Our target is an AAA family ATPase from Chitinophaga, or possibly a single domain of it. The site combines a helical surface, where greasy side chains lie beside arginines, with neighbouring loops and strands rich in acidic and aromatic residues.

Here is the target sequence: MTTVLITGMSGTGKTSTILELQARGFTTADLDSADYSVWADAGTDPDYPDNEVKEGKDWIWDESRVEKLLTADTAELLFVSGCASNMSRFYPYFDYIVLLTAPDHVILDRLASRGSNSYGCTPEEAARVLRLIQTIEPLLRDDADLEIDTGIPGQSTVDVILAYIGVRNF

And here is our starting point, a helical minibinder of 64 residues: MPSLTPYEYARRMRRALEEGDIEEFQRLANEGLTVFAGDEKAYPRFVRLLFRVVMRFLREVANQ

Folding the sequences together gives this model.
């Protein structure tokens, strides 16, 4: 089974990409969903005192469920999407790691489209979100096989992925 | 000289984000990436903790 991870920070197009793949009939899973993610303490790592974990549970990939999915060999090709602090644990299971990125103005526009009732829509909140994305993206880039700018007009992110992995438009 | 552990950096980075001090967060993140560079145990731990701090904050912002 060929397994492709589609990862990226908020506003880069992970959700729309995985939904388009599903609509084309590919086998897909959203690893950030409740089907594959759990609220977890920082674990039993001796460097993580209980008082640090008590109020700050993480939404991370469920190791047993994700490992079972990635080893089940139930399809020729599996696309998964997600971005979690424990995802690097699973990198050996992926044949391809695809990083989605977008220019700052695209990220800002996507955050603003959430409406006035959503967080991240104020200039100050959006600027913080961008600074956090800029801190993490270089680390994600180091582990990715392919980076796709989802802000390029007229470009199909799905078509770029399929061309890269050698799959014709199916 | 007693240096900060990856865990102590993570605690300070989380506090900086909770206080809205993004400049202090970035200073701590860049410092930790430099301090732990080449340390086969501490660098992966620091990177994982940095990622956890960021993702937890972004999730908290999305849920408010």
């Amino acid at each position: 089974m060929t397994t492709v991870l589609i990862t990226g920070m908020s506003g880069t197009g992970k959700t729309s990409t995985i939904l388009e793949l599903q609509a084309r009939g590919f086998t897909t899973a959203d690893l950030d969903s409740a089907d594959y993610s759990v609220w977890a303490d920082a674990g039993t790592d001796p460097d993580y005192p209980d008082n640090e974990v008590k109020e700050g549970k993480d939404w991370i990939w469920d190791e047993s469920r994700v490992e079972k999915l990635l080893t089940a060999d139930t399809a020729e090709l599996l696309f998964v999407s997600g971005c979690a602090s424990n995802m690097s644990r699973f990198y050996p299971y992926f044949d391809y790691i695809v990083l989605l990125t977008a220019p700052d103005h695209v990220i800002l526009d996507r955050l603003a489209s959430r409406g006035s009732n959503s967080y991240g829509c104020t200039p100050e909140e959006a600027a913080r979100v961008l600074r956090l994305i800029q801190t993490i993206e270089p680390l994600l880039r180091d582990d990715a096989d392919l980076e796709i700018d989802t802000g390029i007009p007229g470009q199909s992110t799905v078509d770029v992925i399929l061309a890269y992995i050698g799959v014709r438009n199916f | 000289m007693p240096s900060l552990t990856p865990y102590e950096y993570a605690r300070r980075m989380r506090r900086a984000l909770e206080e809205g001090d993004i400049e202090e967060f970035q200073r701590l993140a860049n410092e930790g990436l430099t301090v732990f560079a080449g340390d086969e145990k501490a660098y992966p731990r620091f990177v994982r903790l940095l990622f956890r701090v960021v993702m937890r904050f972004l999730r908290e912002v999305a849920n408010q």

Every structure and effect we discuss is computed, by comparing predicted interfaces, and none is measured.

At the outset, the binder's second and third helices cover the target's Leu132, Thr135 and Ile136, while arginines on the third helix pair with the target's Asp47 and Asp58. Each round mutates the best binder so far, which we call the reference.

We begin with Gly20Tyr/Ala29Gly/Arg52Lys, and against the target this form is predicted to perform far worse than the reference. In the reference, the binder's loop residue Gly20 grazes the target's Arg128, Ala29 grazes its Thr135, and Arg52 forms a salt bridge with its Asp58. The mutant has no reliable placement. Losing a flexible loop glycine or putting glycine into a helix could unsettle the fold, but we cannot separate the causes.

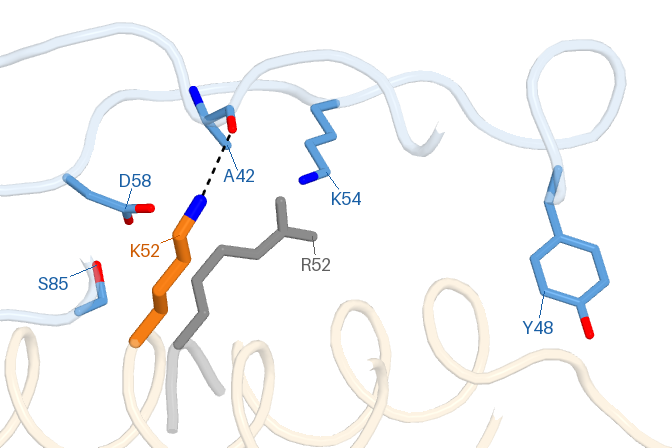
Arg52Lys is shown near the target's Ala42 and Asp58, with the old side chain gray, the new one orange and target residues blue. Only one of the repeated predictions is pictured each time, with dashes for its possible hydrogen bonds; only those that persist from model to model count as bonds in the text.

With Arg52Met in round two, the binder is predicted to grip the target better. This third-helix position gives up its salt bridge, and the methionine lies against the target's Val53 and Asp58. Elsewhere, the binder's Arg11 pairs with the target's Glu52, and its Arg48 meets the target's Asn86. A flexible nonpolar chain seems to suit this spot, and Met52 enters the reference.

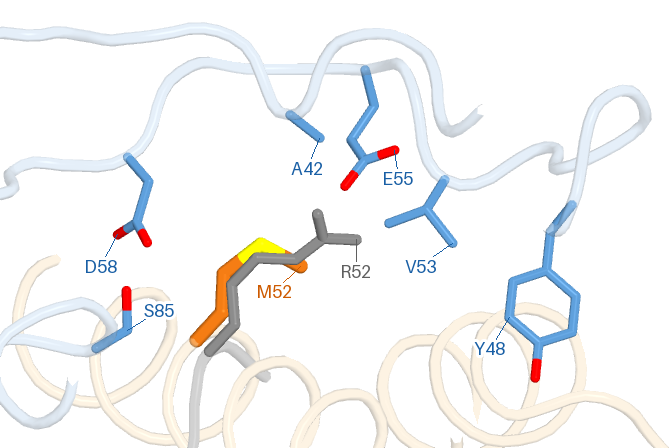
Arg52Met is shown with the target's Ala42, Val53 and Asp58.

Round three, Glu18Asp/Gln26Glu/Leu58Phe, likely makes a far looser binder. Binder position 18 has no lasting contact either way, while position 26 trades a hydrogen bond to the target's Thr135 for a salt bridge to its Arg128. The binder's Leu58 lay on the target's Val129 and Leu132; the phenylalanine leaves Leu132 and reaches toward Met9, Leu111 and Leu130. The whole binder moves, and its Leu17 also loses the target's Leu132, so the ring may be too bulky for the original arrangement.

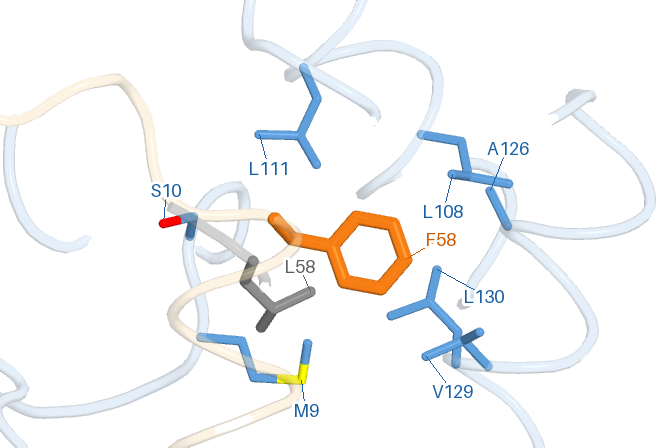
Leu58Phe is shown among the target's Met9, Leu111, Val129 and Leu130.

In round four, the Gln26Glu/Phe57Trp/Val61Thr form is predicted to perform far worse than the reference. The binder's Glu26 again pairs with the target's Arg128, and its Thr61 meets Tyr119. At binder position 57, phenylalanine rested on the target's Leu132, whereas tryptophan lies among Tyr119, Cys121, Ala126 and Val129. Once more a larger side chain accompanies a displaced binder, though any of these mutations could contribute.

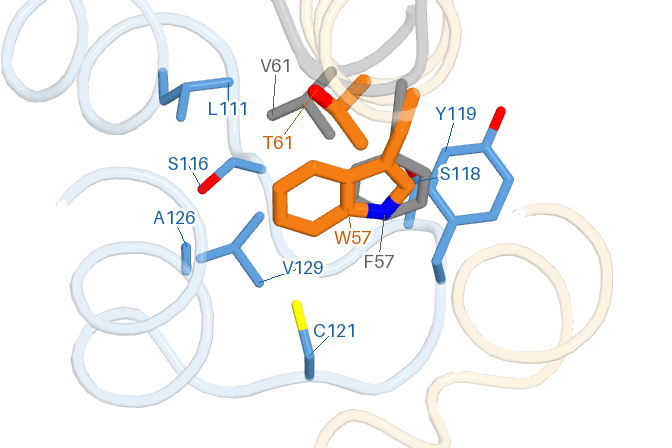
Phe57Trp and Val61Thr are shown near the target's Tyr119, Cys121 and Val129, with the old binder superimposed on the new pose.

With Val61Thr alone in round five, the predicted grip is about the same. Near the end of the third helix, the valine has no persistent partner, and the similarly shaped threonine only brushes the target's Tyr119. We keep the reference, and suspicion for round four falls on the other two mutations.

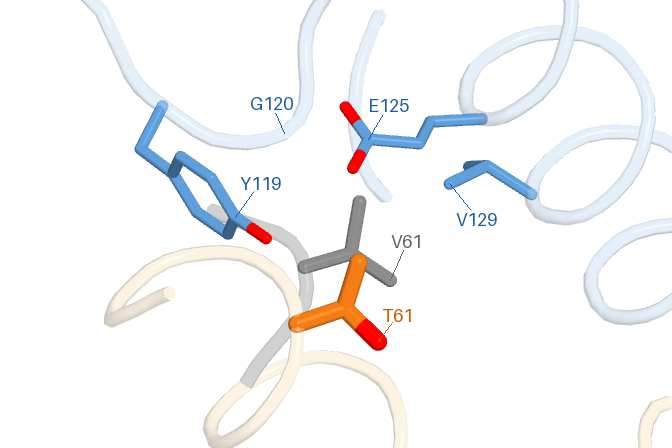
Val61Thr is shown beside the target's Tyr119 and Val129.

Round six, Ile22Met/Leu58Phe, likely loosens binding greatly. In the reference, the binder's Ile22 sits against the target's Arg128, Arg131 and Leu132, and its Leu58 against Val129 and Leu132. The mutant cannot be placed with confidence. Both mutations disturb the cover over the target's Leu132, so either might be responsible.

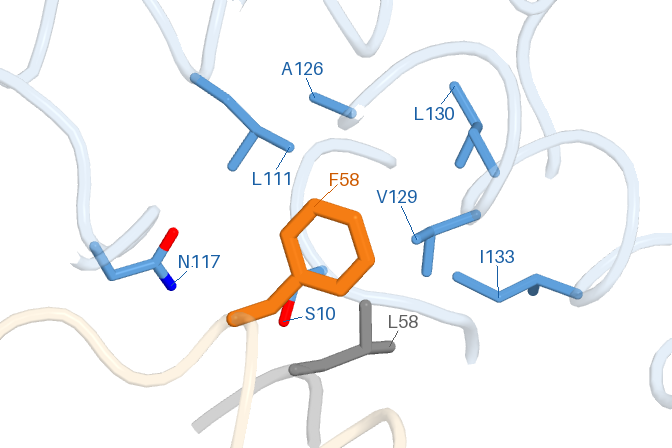
Leu58Phe is shown with the target's Leu111, Val129 and Leu130.

Round seven brings Glu18Asp/Ile22Met, which is predicted to perform on a par with the reference. Binder position 18 stays out of the interface, and methionine on the second helix keeps the isoleucine's partners, the target's Arg128, Arg131 and Leu132. Either chain can apparently lie along the nonpolar stems of those arginines. The reference stands.

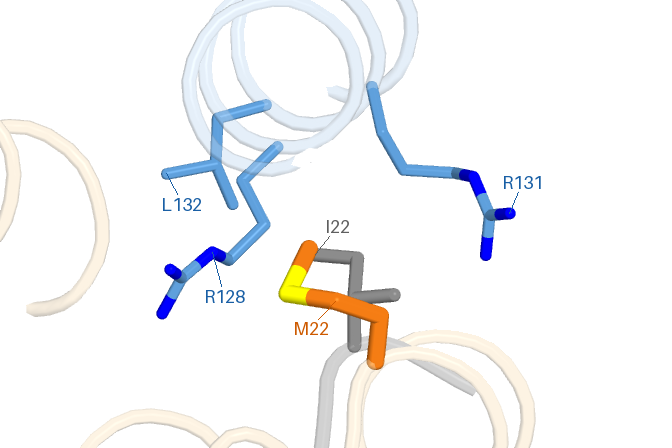
Ile22Met is shown against the target's Arg128, Arg131 and Leu132.

With Leu58Phe by itself in round eight, the binder is predicted to grip far worse. The leucine's fit against the target's Val129 and Leu132 gives way to a complex with no dependable arrangement. This substitution is enough to do the damage, and could account for rounds three and six. Both side chains are hydrophobic, so the trouble is probably size and shape.

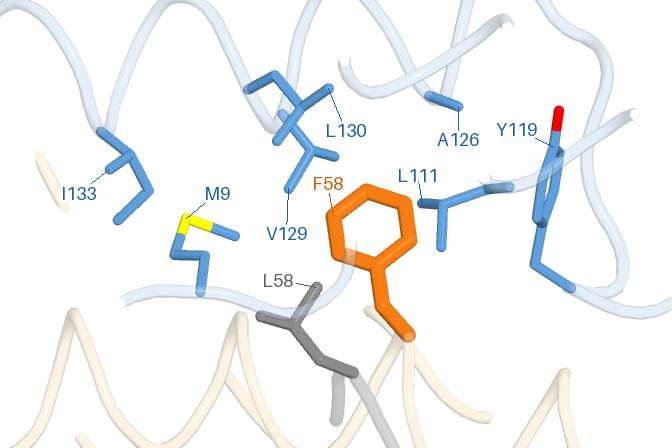
Leu58Phe is shown near the target's Met9, Tyr119 and Val129.

Round nine, Arg45Tyr/Arg56Trp, likely gives a much looser binder. On the third helix, Arg45 formed salt bridges with the target's Asp45 and Asp47; tyrosine retains only the contact with the target's Tyr48. The binder's Arg56 skimmed the target's loop from Glu55 to Asp58, where tryptophan finds no stable hold. The binder's Tyr7 also loses its hydrogen bond to the target's Asp45. Removing positive charge beside these acids is a plausible cause.

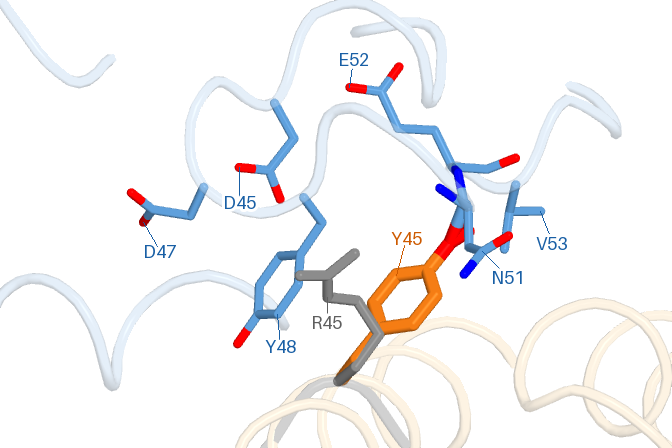
Arg45Tyr is shown with the target's Asp45, Asp47 and Tyr48.

In round ten, the Ala10Phe/Arg48Gln form is predicted to perform worse than the reference. On the first helix, phenylalanine touches the target's Val53, as alanine did. On the third, glutamine meets the target's Ser85, where arginine met Asn86. Despite gains elsewhere, the binder's Tyr7 loses the target's Asp45 and Tyr48. The added bulk may nudge the first helix away, but neither mutation is tested alone.

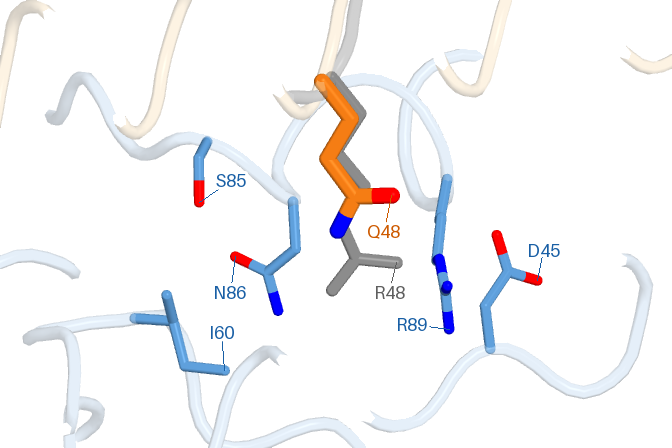
Arg48Gln is shown beside the target's Ser85 and Asn86.

With Thr5Gln/Arg48Met in round eleven, the predicted grip is far worse. The binder's Thr5, in the opening loop, rested on the target's Tyr48, and its Arg48 on the target's Asn86. No trustworthy complex emerges for the mutant. Methionine may be a poor match for that polar target loop, although the threonine could matter too.

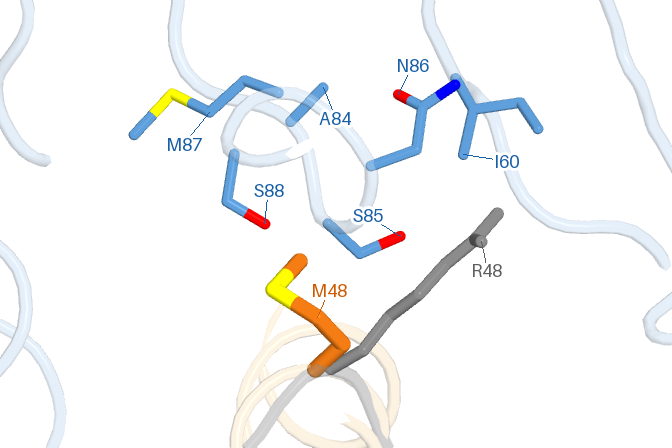
Arg48Met is shown near the target's Ser85 and Asn86, with the variant overlaid on the earlier design's pose.

Round twelve, Gln26Glu/Ala62Leu, likely makes the binder tighter than the reference. On the second helix, glutamate exchanges the hydrogen bond to the target's Thr135 for a salt bridge with its Arg131. At the tip of the third helix, alanine hardly reached the target's Arg114; leucine lies against it and adds a backbone hydrogen bond. Complementary charge and added coverage could both help, and we carry both forward. This also makes Phe57Trp the likelier culprit in round four.

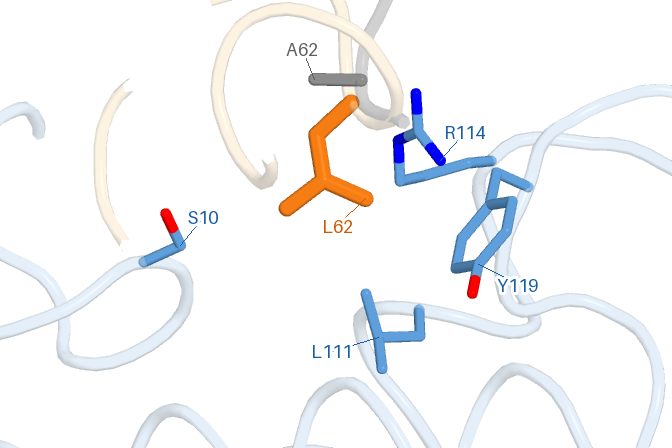
Ala62Leu is shown with the target's Leu111 and Arg114.

In round thirteen, the Ile22Phe/Arg56Asn form is predicted to perform worse than the reference. At binder position 22, the ring keeps the target's Leu132 but contacts Arg128 in place of Arg131, and the neighbouring binder residue Glu23 loses its salt bridge to Arg131. At binder position 56, arginine paired with the target's Asp58 and bonded to the backbone of Glu55; asparagine bonds to the backbone of Lys57 instead. Either lost charge pair might explain the decline.

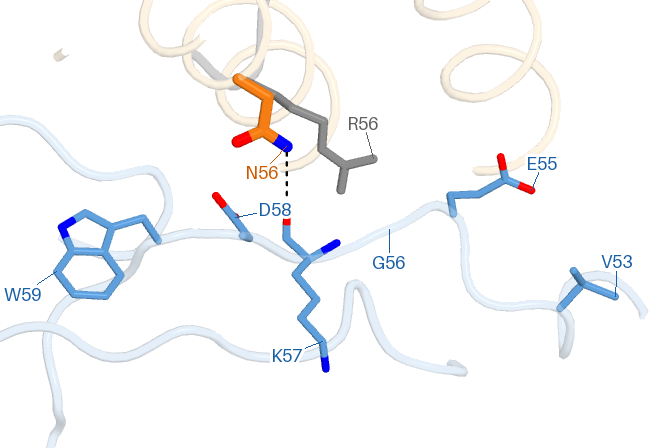
Arg56Asn is shown with the target's Glu55, Lys57 and Asp58.

With Asn30Ser in round fourteen, the binder is expected to grip about the same. Neither side chain at this second-helix position engages the target consistently, and losing a contact between the binder's Arg11 and the target's Glu52 has no evident cost. The reference is unchanged.

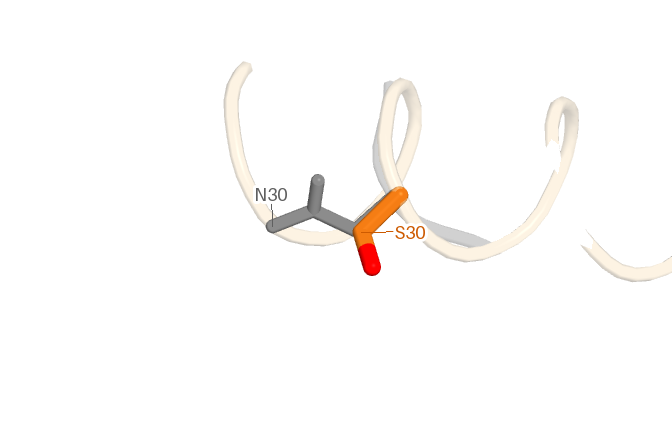
Asn30Ser is shown with no target residue near enough to draw.

Round fifteen, Arg48Ala/Arg56Glu/Val61Thr, likely leaves the binder far looser. In the reference, the binder's Arg48 lightly touches the target's Ser85 and Asn86, its Arg56 pairs with Asp58, and its Val61 rests on Tyr119. The mutant's position is too uncertain to read contacts from. Glutamate beside the target's Glu55 and Asp58 would be expected to repel, but the other changes may share the blame.

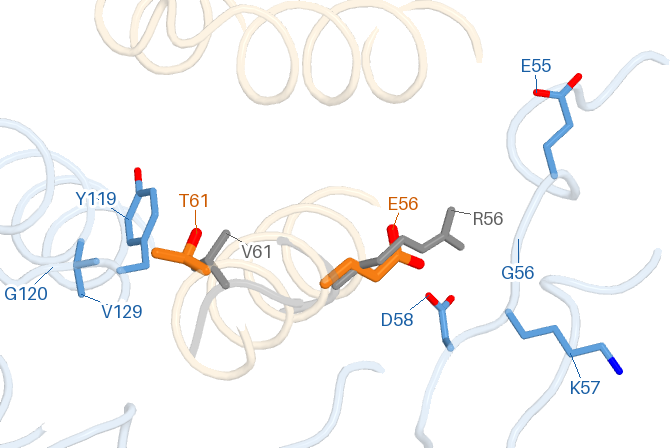
Arg56Glu and Val61Thr are shown near the target's Glu55, Asp58 and Tyr119, with the variant overlaid on the earlier design's pose.

In round sixteen, the Leu50Tyr/Val54Ile form is predicted to perform far worse than the reference. Tyrosine keeps the leucine's contacts with the target's Thr135 and Ile136, adding Leu139 and a hydrogen bond to the backbone of Thr135. Isoleucine keeps the target's Ile136 but loses Leu132, as does the binder's Leu58, and the binder's Glu23 parts from the target's Arg131. Extra bulk in the middle of the third helix seems to pry the surfaces apart, outweighing the new contacts.

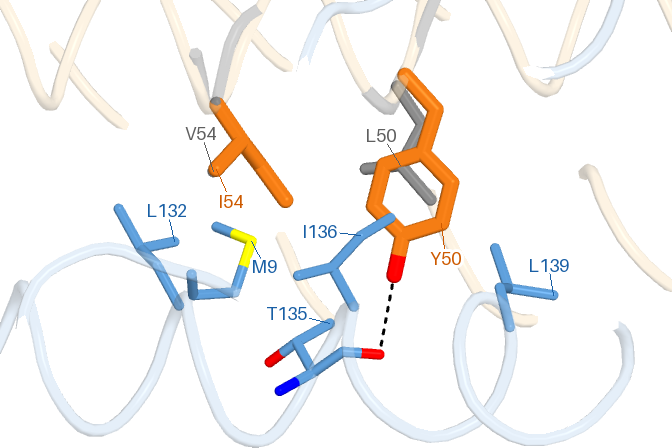
Leu50Tyr and Val54Ile are shown against the target's Leu132, Thr135, Ile136 and Leu139.

With Pro6Ala/Ala29Lys/Arg45Lys in round seventeen, the predicted grip is about the same. The binder's Ala6 makes less contact with the target's Tyr48 than proline did, while its Lys29 makes more with Thr135 than alanine did. The binder's Lys45 loses the target's Asp47 but keeps the salt bridge to Asp45, which fits the idea that positive charge matters there. We stay with the reference.

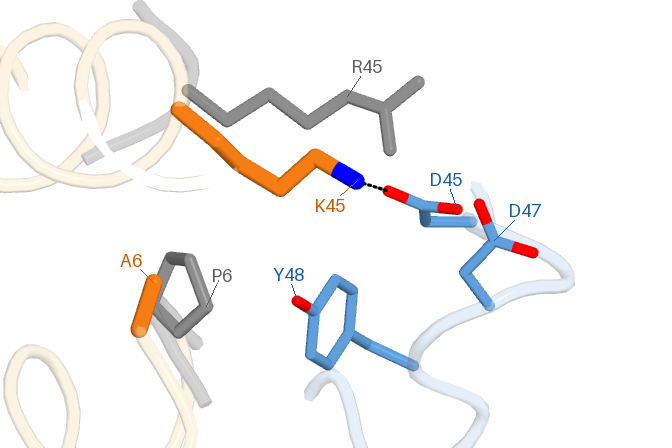
Arg45Lys and Pro6Ala are shown with the target's Asp45, Asp47 and Tyr48.

Round eighteen, Phe51Ile/Arg56Asn/Val61Thr, likely makes a tighter binder. The binder's Phe51 spread across the target's loop from Cys83 to Met87 and onto Ile136 and Leu140; isoleucine touches just Ser85 and Ile136. The binder's Asn56 again swaps the Asp58 salt bridge for a bond to the target's Lys57 backbone, and its Thr61 leaves Tyr119 to graze Val129. A smaller residue at 51 may let the helix settle, but the contacts do not clearly explain the gain, and no variant isolates that mutation. All three are kept.

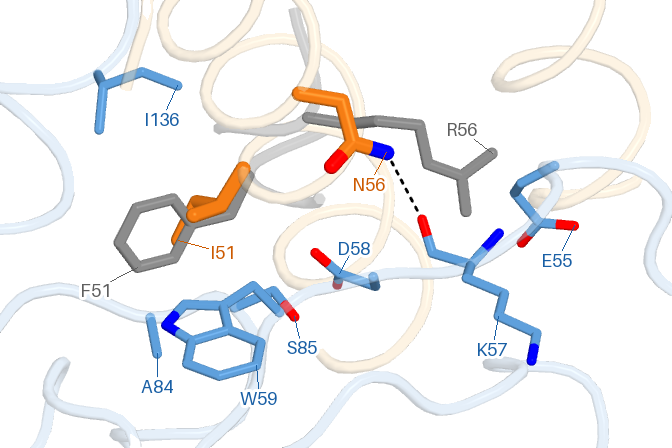
Phe51Ile and Arg56Asn are shown with the target's Lys57, Asp58, Ser85 and Ile136.

That gives us the best design overall, carrying Gln26Glu/Phe51Ile/Arg52Met/Arg56Asn/Val61Thr/Ala62Leu. It is predicted to bind far better than the starting design, with a confidently modelled interface.

Here is its sequence: MPSLTPYEYARRMRRALEEGDIEEFERLANEGLTVFAGDEKAYPRFVRLLIMVVMNFLRETLNQ

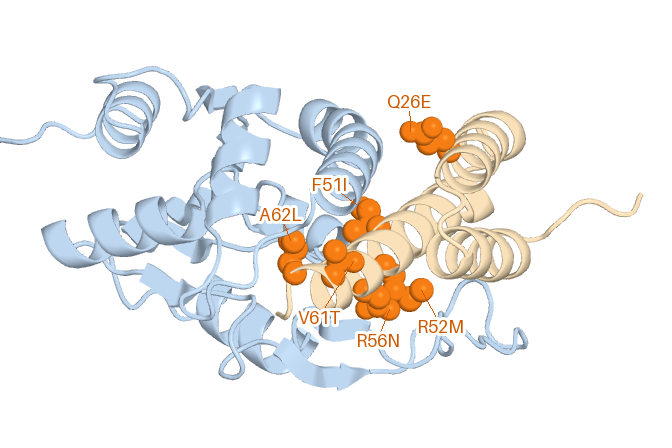
The complete final complex shows the target in pale blue and the binder in pale orange, with side chains that differ from the start as orange spheres.

So what does this target want? The predictions favor a closely fitted hydrophobic core over its Val129, Leu132, Thr135 and Ile136, supplied by the binder's Leu17, Ile22, Phe25, Leu50, Ile51, Val54, Phe57 and Leu58. They disfavor enlarging that core, most clearly with phenylalanine at 58, and more tentatively with rings at 22 or 50, isoleucine at 54 or tryptophan at 57.

Around the core, they favor acids at binder positions 23 and 26 facing the target's Arg131, a positive residue at 45 facing its Asp45, and methionine at 52. The best design also sets Tyr7 against the target's Tyr48, Met55 against its Met9, Arg59 against its Trp39 and Trp59, and Leu62 against its Leu111. Arginine looks safest at binder position 48, though it was never replaced alone. Position 56 accepts arginine or asparagine, while glutamate and tryptophan appear there only in poorly rated designs. Above all, the predictions favor keeping the target's Leu132 snugly covered, even over gaining new contacts nearby.